# An antibody against a Virgibacillus iron-sulfur cluster biosynthesis protein

An arginine sits on one of this target's strands, with another right beside it. It offers a binder two kinds of grip: a charged side chain for an acid to pair with, and a backbone available for hydrogen bonds. The target is an iron-sulfur cluster biosynthesis family protein from Virgibacillus, possibly a single domain of it, and the binder is an antibody Fv.

Target sequence: MKLAITESALERLQAVGANRYANLLLWYDIEGCGCGVNGVNRILFTNDMKDTYKKVDNNSDFCVWVPEQQMIFFAEEMTLERRGGLLRLKSASEMLNAFISPQSLLDFPEQIKS

Starting antibody: VH: QVQLQESGPGLVKPSETLSLTCTVSGGSIRFSQWSWIRQPPGKGLEWIGYINYFGKTKYNPSLKSRVTISVDTAKNQFSLNLNSVTAADTAVYYCARTDSYDINDFEVTAGLGVWGQGTPVTVSS VL: DIVMTQSPLSLPVTPGEPASMSCRSSQSLVDMDGDNLLDWYLQKPGQSPQLLIYLASNRESGVSDRFSGSGSGTNFTLKISRVEAEDVGVYYCMQSLQTPYTFGPGTKVDIK

All structures and binding outcomes here were computed from models of the complex, and none was measured. H: and L: mark the antibody's heavy and light chains, numbered sequentially along each, while residues without a prefix belong to the target. A script chose the changes, making each candidate from the best design so far, the baseline.

That arginine is R82, and in the starting model CDR-H3 met it with H:D102 and H:E107. CDR-H1 lay against T6, E7 and L10, while CDR-H2 covered the target's first strand, the D57–N59 loop and E77. From CDR-L1, L:M32 rested on E94 and L:D33 paired with R88 and K90.

## CDR-H2 and the first strand

The first candidate put H:F54R on the binder, and predicted binding fell far below the baseline. The phenylalanine in CDR-H2 had lain across K2, L3, A4, D57 and N58. With arginine there, the complex could not be modelled with confidence, so there were no new contacts to read. A flat, nonpolar ring plausibly suited this surface better than a flexible, charged chain placed near K2.

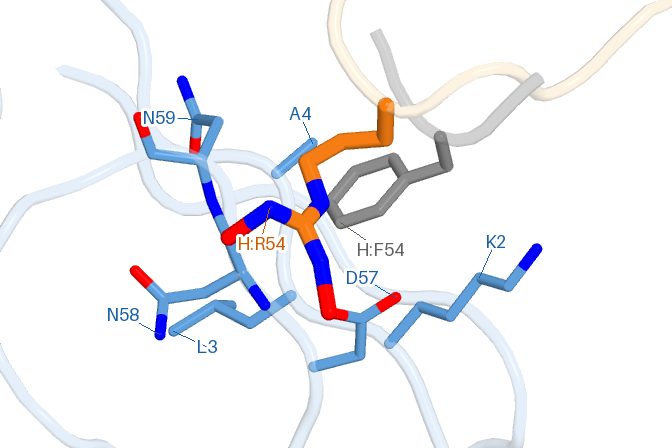
H:F54R beside K2, L3, A4 and D57–N59, with the old side chain in gray, the new one in orange and target residues in blue. Throughout, dashed lines are the polar contacts of just the one model drawn; some don't hold up in repeat predictions, and the text doesn't count them.

With H:F54V+H:E107T, predicted affinity dropped sharply. Besides giving up the ring at H:54, this candidate shortened a CDR-H3 glutamate that had hydrogen-bonded to T6, S8 and the backbone of R82. No reliable pose emerged. Both new side chains are short and branched, and may have lacked the necessary reach, but the blame could not be divided between them.

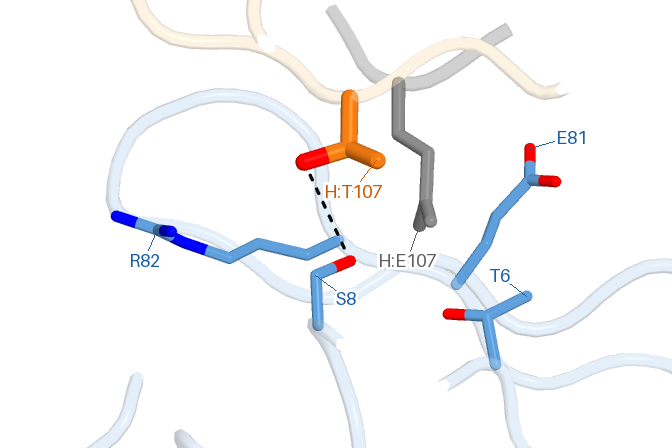
H:E107T with T6, S8, E81 and R82.

## CDR-H3 along R82, R83 and G84

H:G55V+H:F106R improved modelled binding and became the baseline. Position H:55, in CDR-H2, made no consistent contact as either glycine or valine. In CDR-H3, the new arginine lay against R83 as the phenylalanine had, and also brought its positive charge close to R88. Arginines can stack through their flat ends despite their like charges, but these contacts did not explain the gain, and neither change was tested alone.

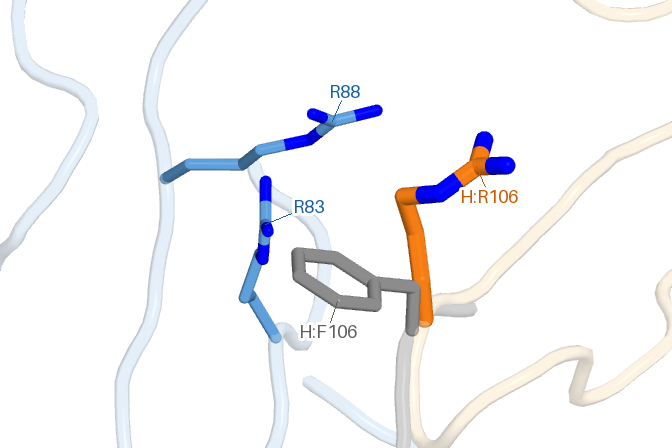
H:F106R with R83 and R88.

Placing H:D105Y on the binder sent predicted binding steeply down. In the baseline, this CDR-H3 aspartate formed a salt bridge with R82 and nestled against G84, with a hydrogen bond joining their backbones. The tyrosine version gave no trustworthy pose. Losing the charge and forcing a large ring into a close backbone approach could each have hurt.

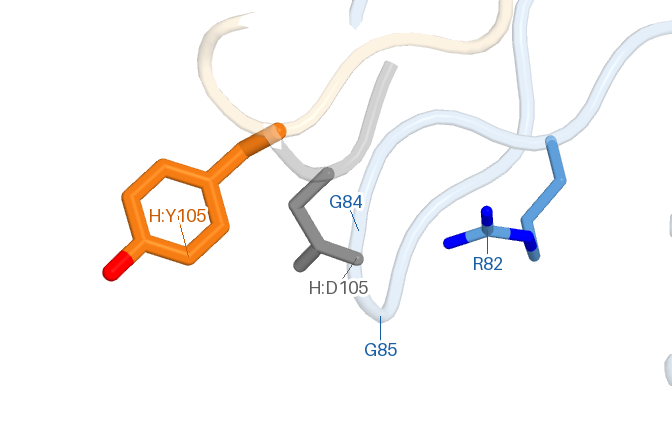
H:D105Y with R82, G84 and G85.

## CDR-H2 at E77

For H:K56I, predicted affinity rose greatly, and the candidate took over as the baseline. The lysine had lain against E77 and formed a salt bridge with it. Isoleucine gave up the bridge, stayed against E77 and also touched K2. Its neighbors shifted too: H:Y53 gained contact with A4, I5 and T6, H:F54 left K2 and L3, and H:R30 lost its salt bridge to D61.

Charged residues have hydrocarbon stems, and isoleucine probably fitted those of K2 and E77 without putting a positive charge beside K2. Nor was E77 left unpaired, since H:K58 formed a salt bridge with it in the new baseline.

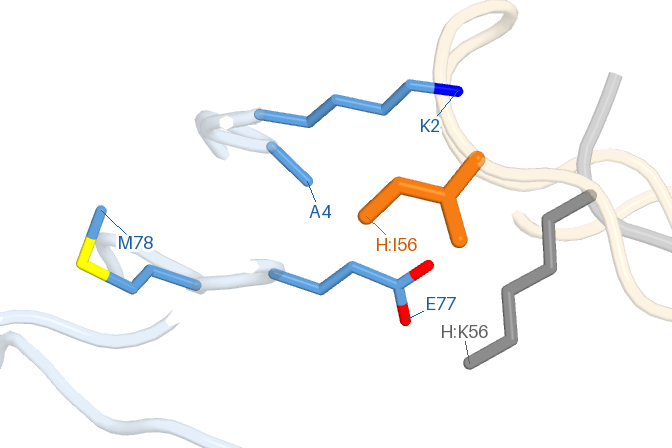
H:K56I with K2, A4, E77 and M78.

## The helix at E7, and the charged residues E77 and R82

H:F31H+H:D102H made modelled binding much worse. In CDR-H1, phenylalanine had covered T6, E7 and L10, whereas the smaller, more polar histidine touched only E7. In CDR-H3, H:D102 had paired with R82, and its replacement found no lasting partner. H:D105 and H:E107 also lost their polar bonds to R82, suggesting that this cluster held together as a unit, though either change could have disturbed it.

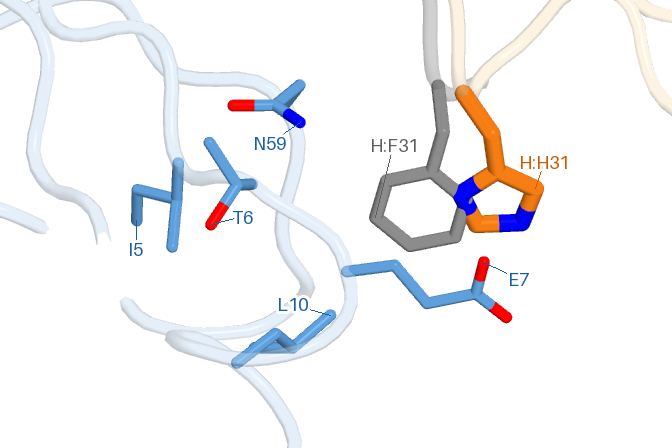
H:F31H with I5, T6, E7, L10 and N59.

H:K58N on the binder lowered predicted binding. The CDR-H2 lysine had supplied the salt bridge to E77, and the shorter, neutral asparagine made no stable contact. H:R30 recovered its bridge to D61, while L:M32 lost touch with S93. With isoleucine already at H:56, E77 apparently benefited from keeping this positive partner.

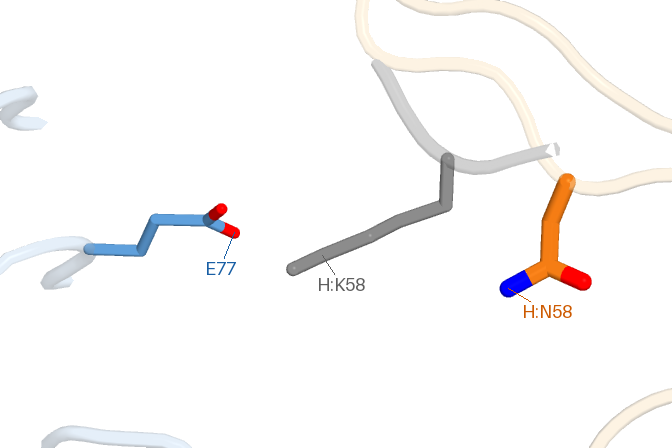
H:K58N with E77.

With H:F31L+H:E107Y, predicted affinity was far lower. Leucine, like histidine, reached E7 but not T6 or L10, so being nonpolar was evidently not enough to cover that patch. Tyrosine at H:107 rested on S8 and R82 but reproduced none of the glutamate's hydrogen bonds. H:D102 also lost its bridge to R82, and a new one between L:D33 and R83 did not make up the deficit.

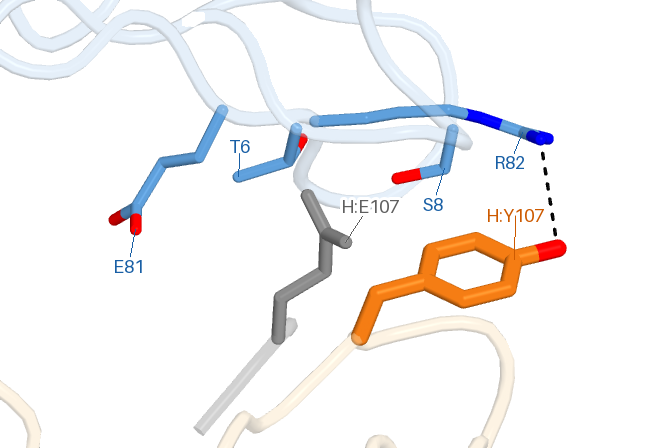
H:E107Y with T6, S8, E81 and R82.

## The flanks of CDR-H3

H:D99S+H:T109D strengthened modelled binding and was carried forward as the baseline. Neither position touched the target consistently, before or after, so contacts offered no explanation. The pair moved a negative charge from one side of CDR-H3 to the other, which may have influenced the loop's shape.

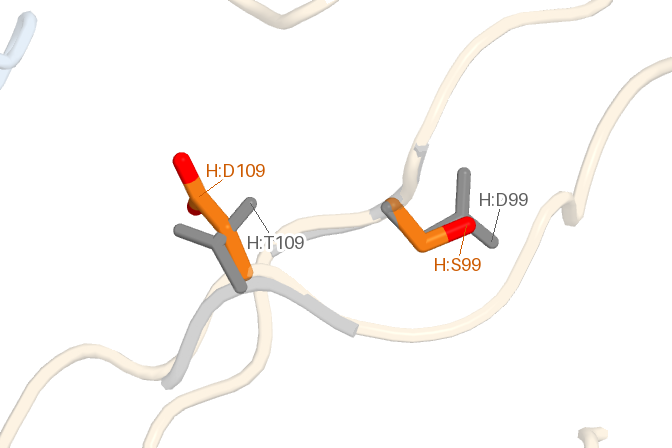
H:D99S+H:T109D, with no target residue near enough to be drawn.

## Back to CDR-H2

H:K58N went onto this updated binder, and predicted binding dropped a long way. Again the bridge to E77 vanished and asparagine put nothing in its place. Close approaches of like charges, H:R106 to R83 and L:D33 to E81, disappeared as well without rescuing the candidate. The same change had now cost something in two backgrounds, which strengthened the case for lysine.

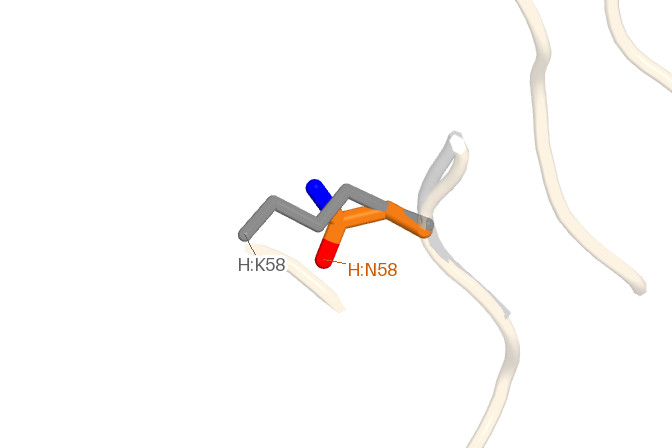
H:K58N, with the old binder laid onto the new pose and no target residue near enough to be drawn.

For H:F54R+H:K58N, predicted affinity again fell heavily. By now the baseline's H:F54 rested on N59, and arginine only grazed N58 and N59. The E77 bridge was lost too, while H:V55 gained contact with N59 and H:R30 paired with D61. Since H:K58N alone had been so costly, this said little more about arginine at H:54.

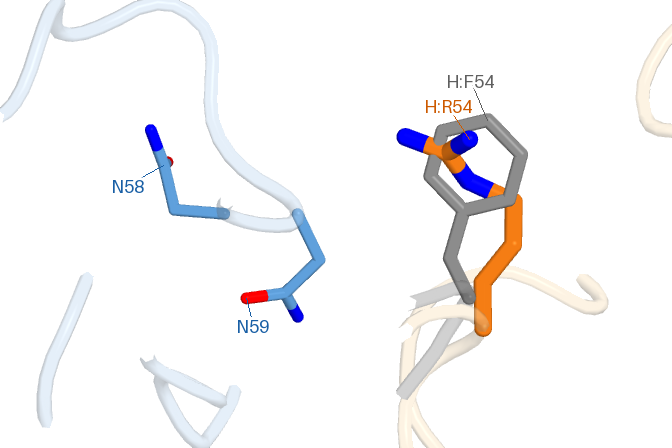
H:F54R with N58 and N59.

## The CDR-H3 contacts with R82 and R83

H:D102P+H:D105T weakened modelled binding severely. Both aspartates had formed salt bridges with R82. Proline made no regular contact, and threonine kept only the backbone hydrogen bond to G84, which needs no particular side chain. H:E107 also lost its hold on T6 and a hydrogen bond to the R82 backbone. Removing the charges was a likely cause, although proline could also have distorted the loop.

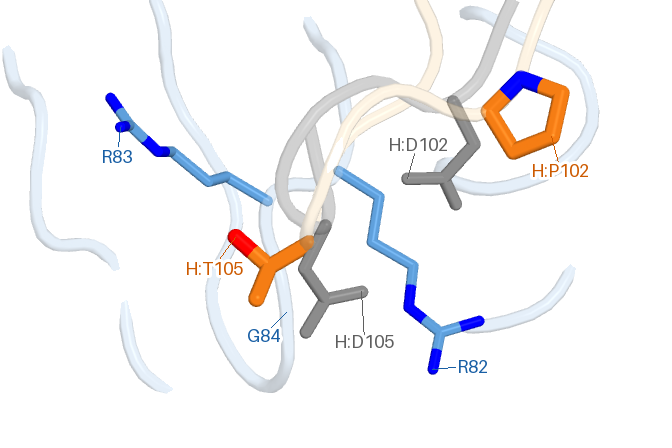
H:D102P+H:D105T with R82, R83 and G84.

With H:K58N+H:R106Y on the binder, predicted binding was far down. Tyrosine still lay against R83, without arginine's like charge, but neighboring H:D105 lost its bonds to R82 and its packing against G84. The E77 bridge was missing once more, so the decline could not be pinned on tyrosine.

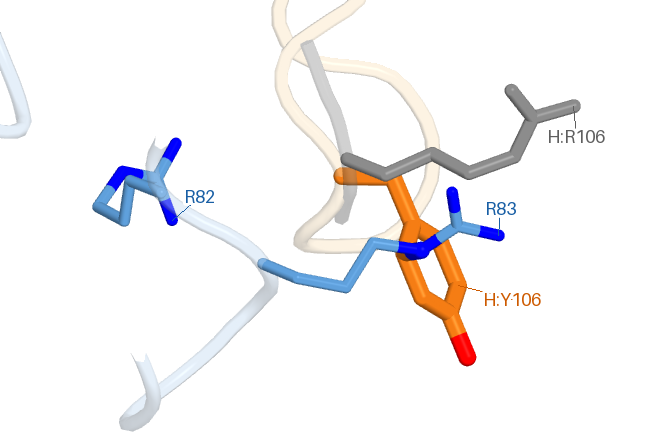
H:R106Y with R82 and R83.

## The surface from A4 to T6 and its surroundings

H:Y53D+H:R106Q brought a large fall in predicted affinity. The CDR-H2 tyrosine had covered A4, I5 and T6, and aspartate left them to hydrogen-bond with N59. Glutamine stayed on R83 and added hydrogen bonds to E81 and R88. New polar bonds thus did not guarantee a gain. Trading broad packing for a small charged group may have been the problem, but the pair did not isolate it.

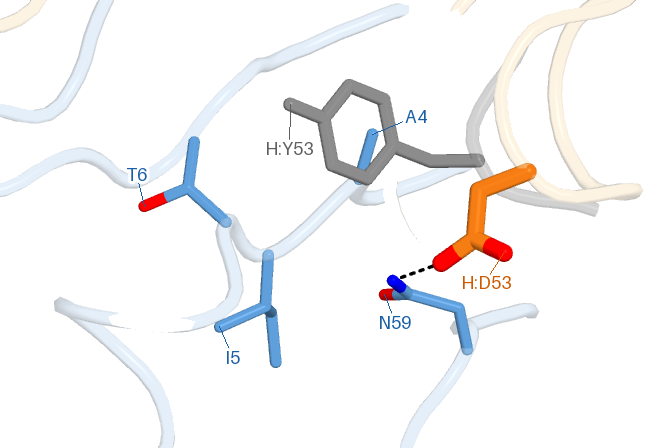
H:Y53D with A4, I5, T6 and N59.

H:Y53F worsened modelled binding relative to the baseline. Phenylalanine kept the contacts with A4, I5 and T6 and added N59, so the contacts did not account for the loss. The only chemical difference was tyrosine's hydroxyl, which may have helped position the ring or suited these partly polar surroundings.

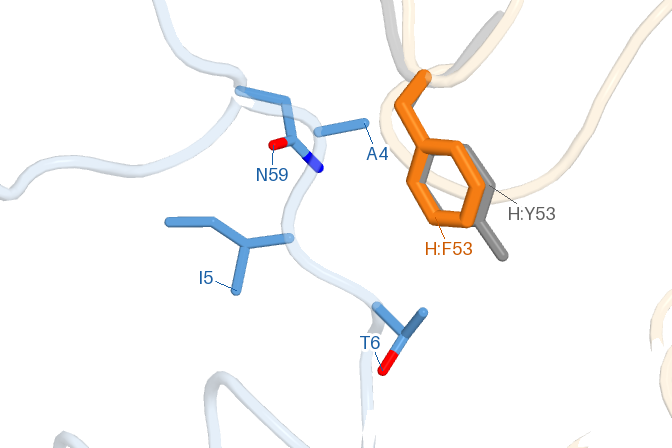
H:Y53F with A4, I5, T6 and N59.

Putting H:F31W+H:I56P on the binder cut predicted binding drastically. It replaced the side chains that had lain on T6, E7 and L10 and on K2 and E77, and left no dependable pose. Tryptophan may have been too bulky beside the helix, or proline may have bent CDR-H2 out of position.

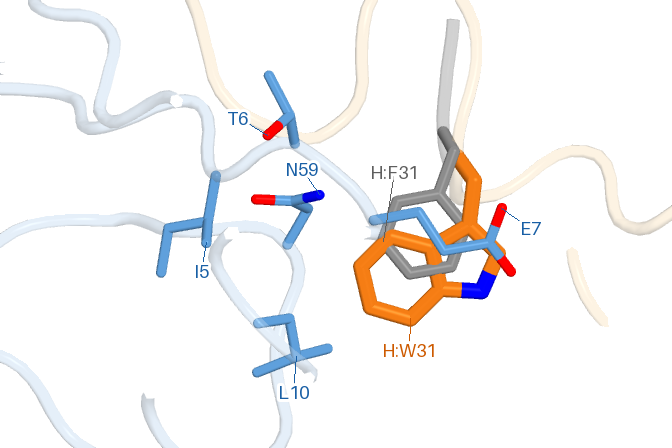
H:F31W, laid onto the earlier design's pose, with I5, T6, E7, L10 and N59.

With H:Y53S+H:F54W, predicted affinity held about level, and the baseline stayed as it was. Serine touched A4 and N59 but not I5 or T6, while tryptophan rested on N59 as phenylalanine had. H:V55 reached A4, and H:R30 lay against N59 and paired with D61. These additions may have offset the lost tyrosine packing, showing that a ring at H:53 was not essential in every setting.

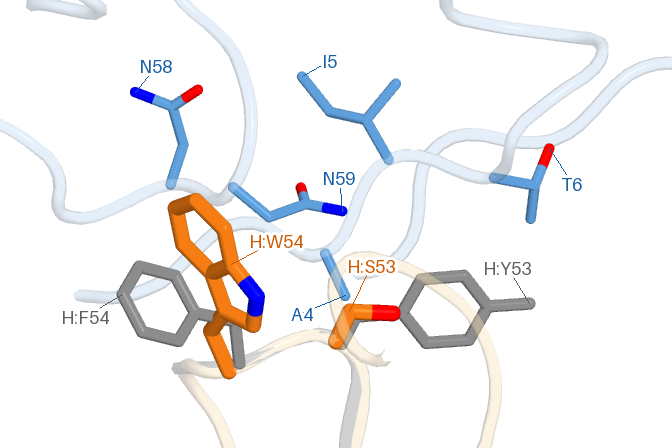
H:Y53S+H:F54W with A4, I5, T6, N58 and N59.

## What this target wants from a binder

The best design carried H:G55V+H:K56I+H:D99S+H:F106R+H:T109D. It was predicted to bind far better than the starting antibody, with a confidently modelled interface.

Final antibody: VH: QVQLQESGPGLVKPSETLSLTCTVSGGSIRFSQWSWIRQPPGKGLEWIGYINYFVITKYNPSLKSRVTISVDTAKNQFSLNLNSVTAADTAVYYCARTSSYDINDREVDAGLGVWGQGTPVTVSS VL: DIVMTQSPLSLPVTPGEPASMSCRSSQSLVDMDGDNLLDWYLQKPGQSPQLLIYLASNRESGVSDRFSGSGSGTNFTLKISRVEAEDVGVYYCMQSLQTPYTFGPGTKVDIK

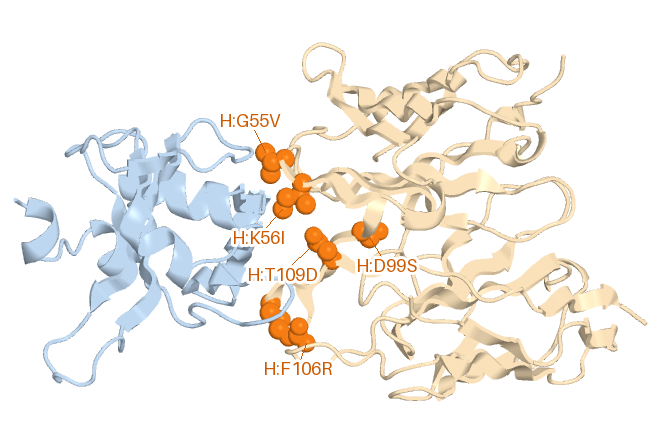
The whole final complex, with the target in pale blue, the binder in pale orange and the side chains that differ from the start as orange spheres.

Around R82, the predictions favored acidic side chains: aspartates at H:102 and H:105 for salt bridges, and glutamate at H:107, within a network of hydrogen bonds to T6, S8 and the R82 backbone. Every candidate that replaced one of these fared much worse, though only H:105 was changed alone.

Around E77, they favored a division of labor, with nonpolar isoleucine at H:56 against K2 and E77, and lysine at H:58 supplying the charge. Both preferences were supported by single changes.

Elsewhere, the models favored phenylalanine at H:31 over T6, E7 and L10, though its alternatives all came in pairs. They also favored an aromatic ring at H:54 and tyrosine at H:53, where serine was tolerated alongside H:W54. H:V55 and H:R106 earned their place only together, as did H:S99 and H:D109.

The predictions argued against neutralizing the partners of R82 or H:K58, putting a bulky ring at H:105, and placing arginine at H:54. They also counseled caution with proline in the contact loops, and with giving up broad packing for extra hydrogen bonds.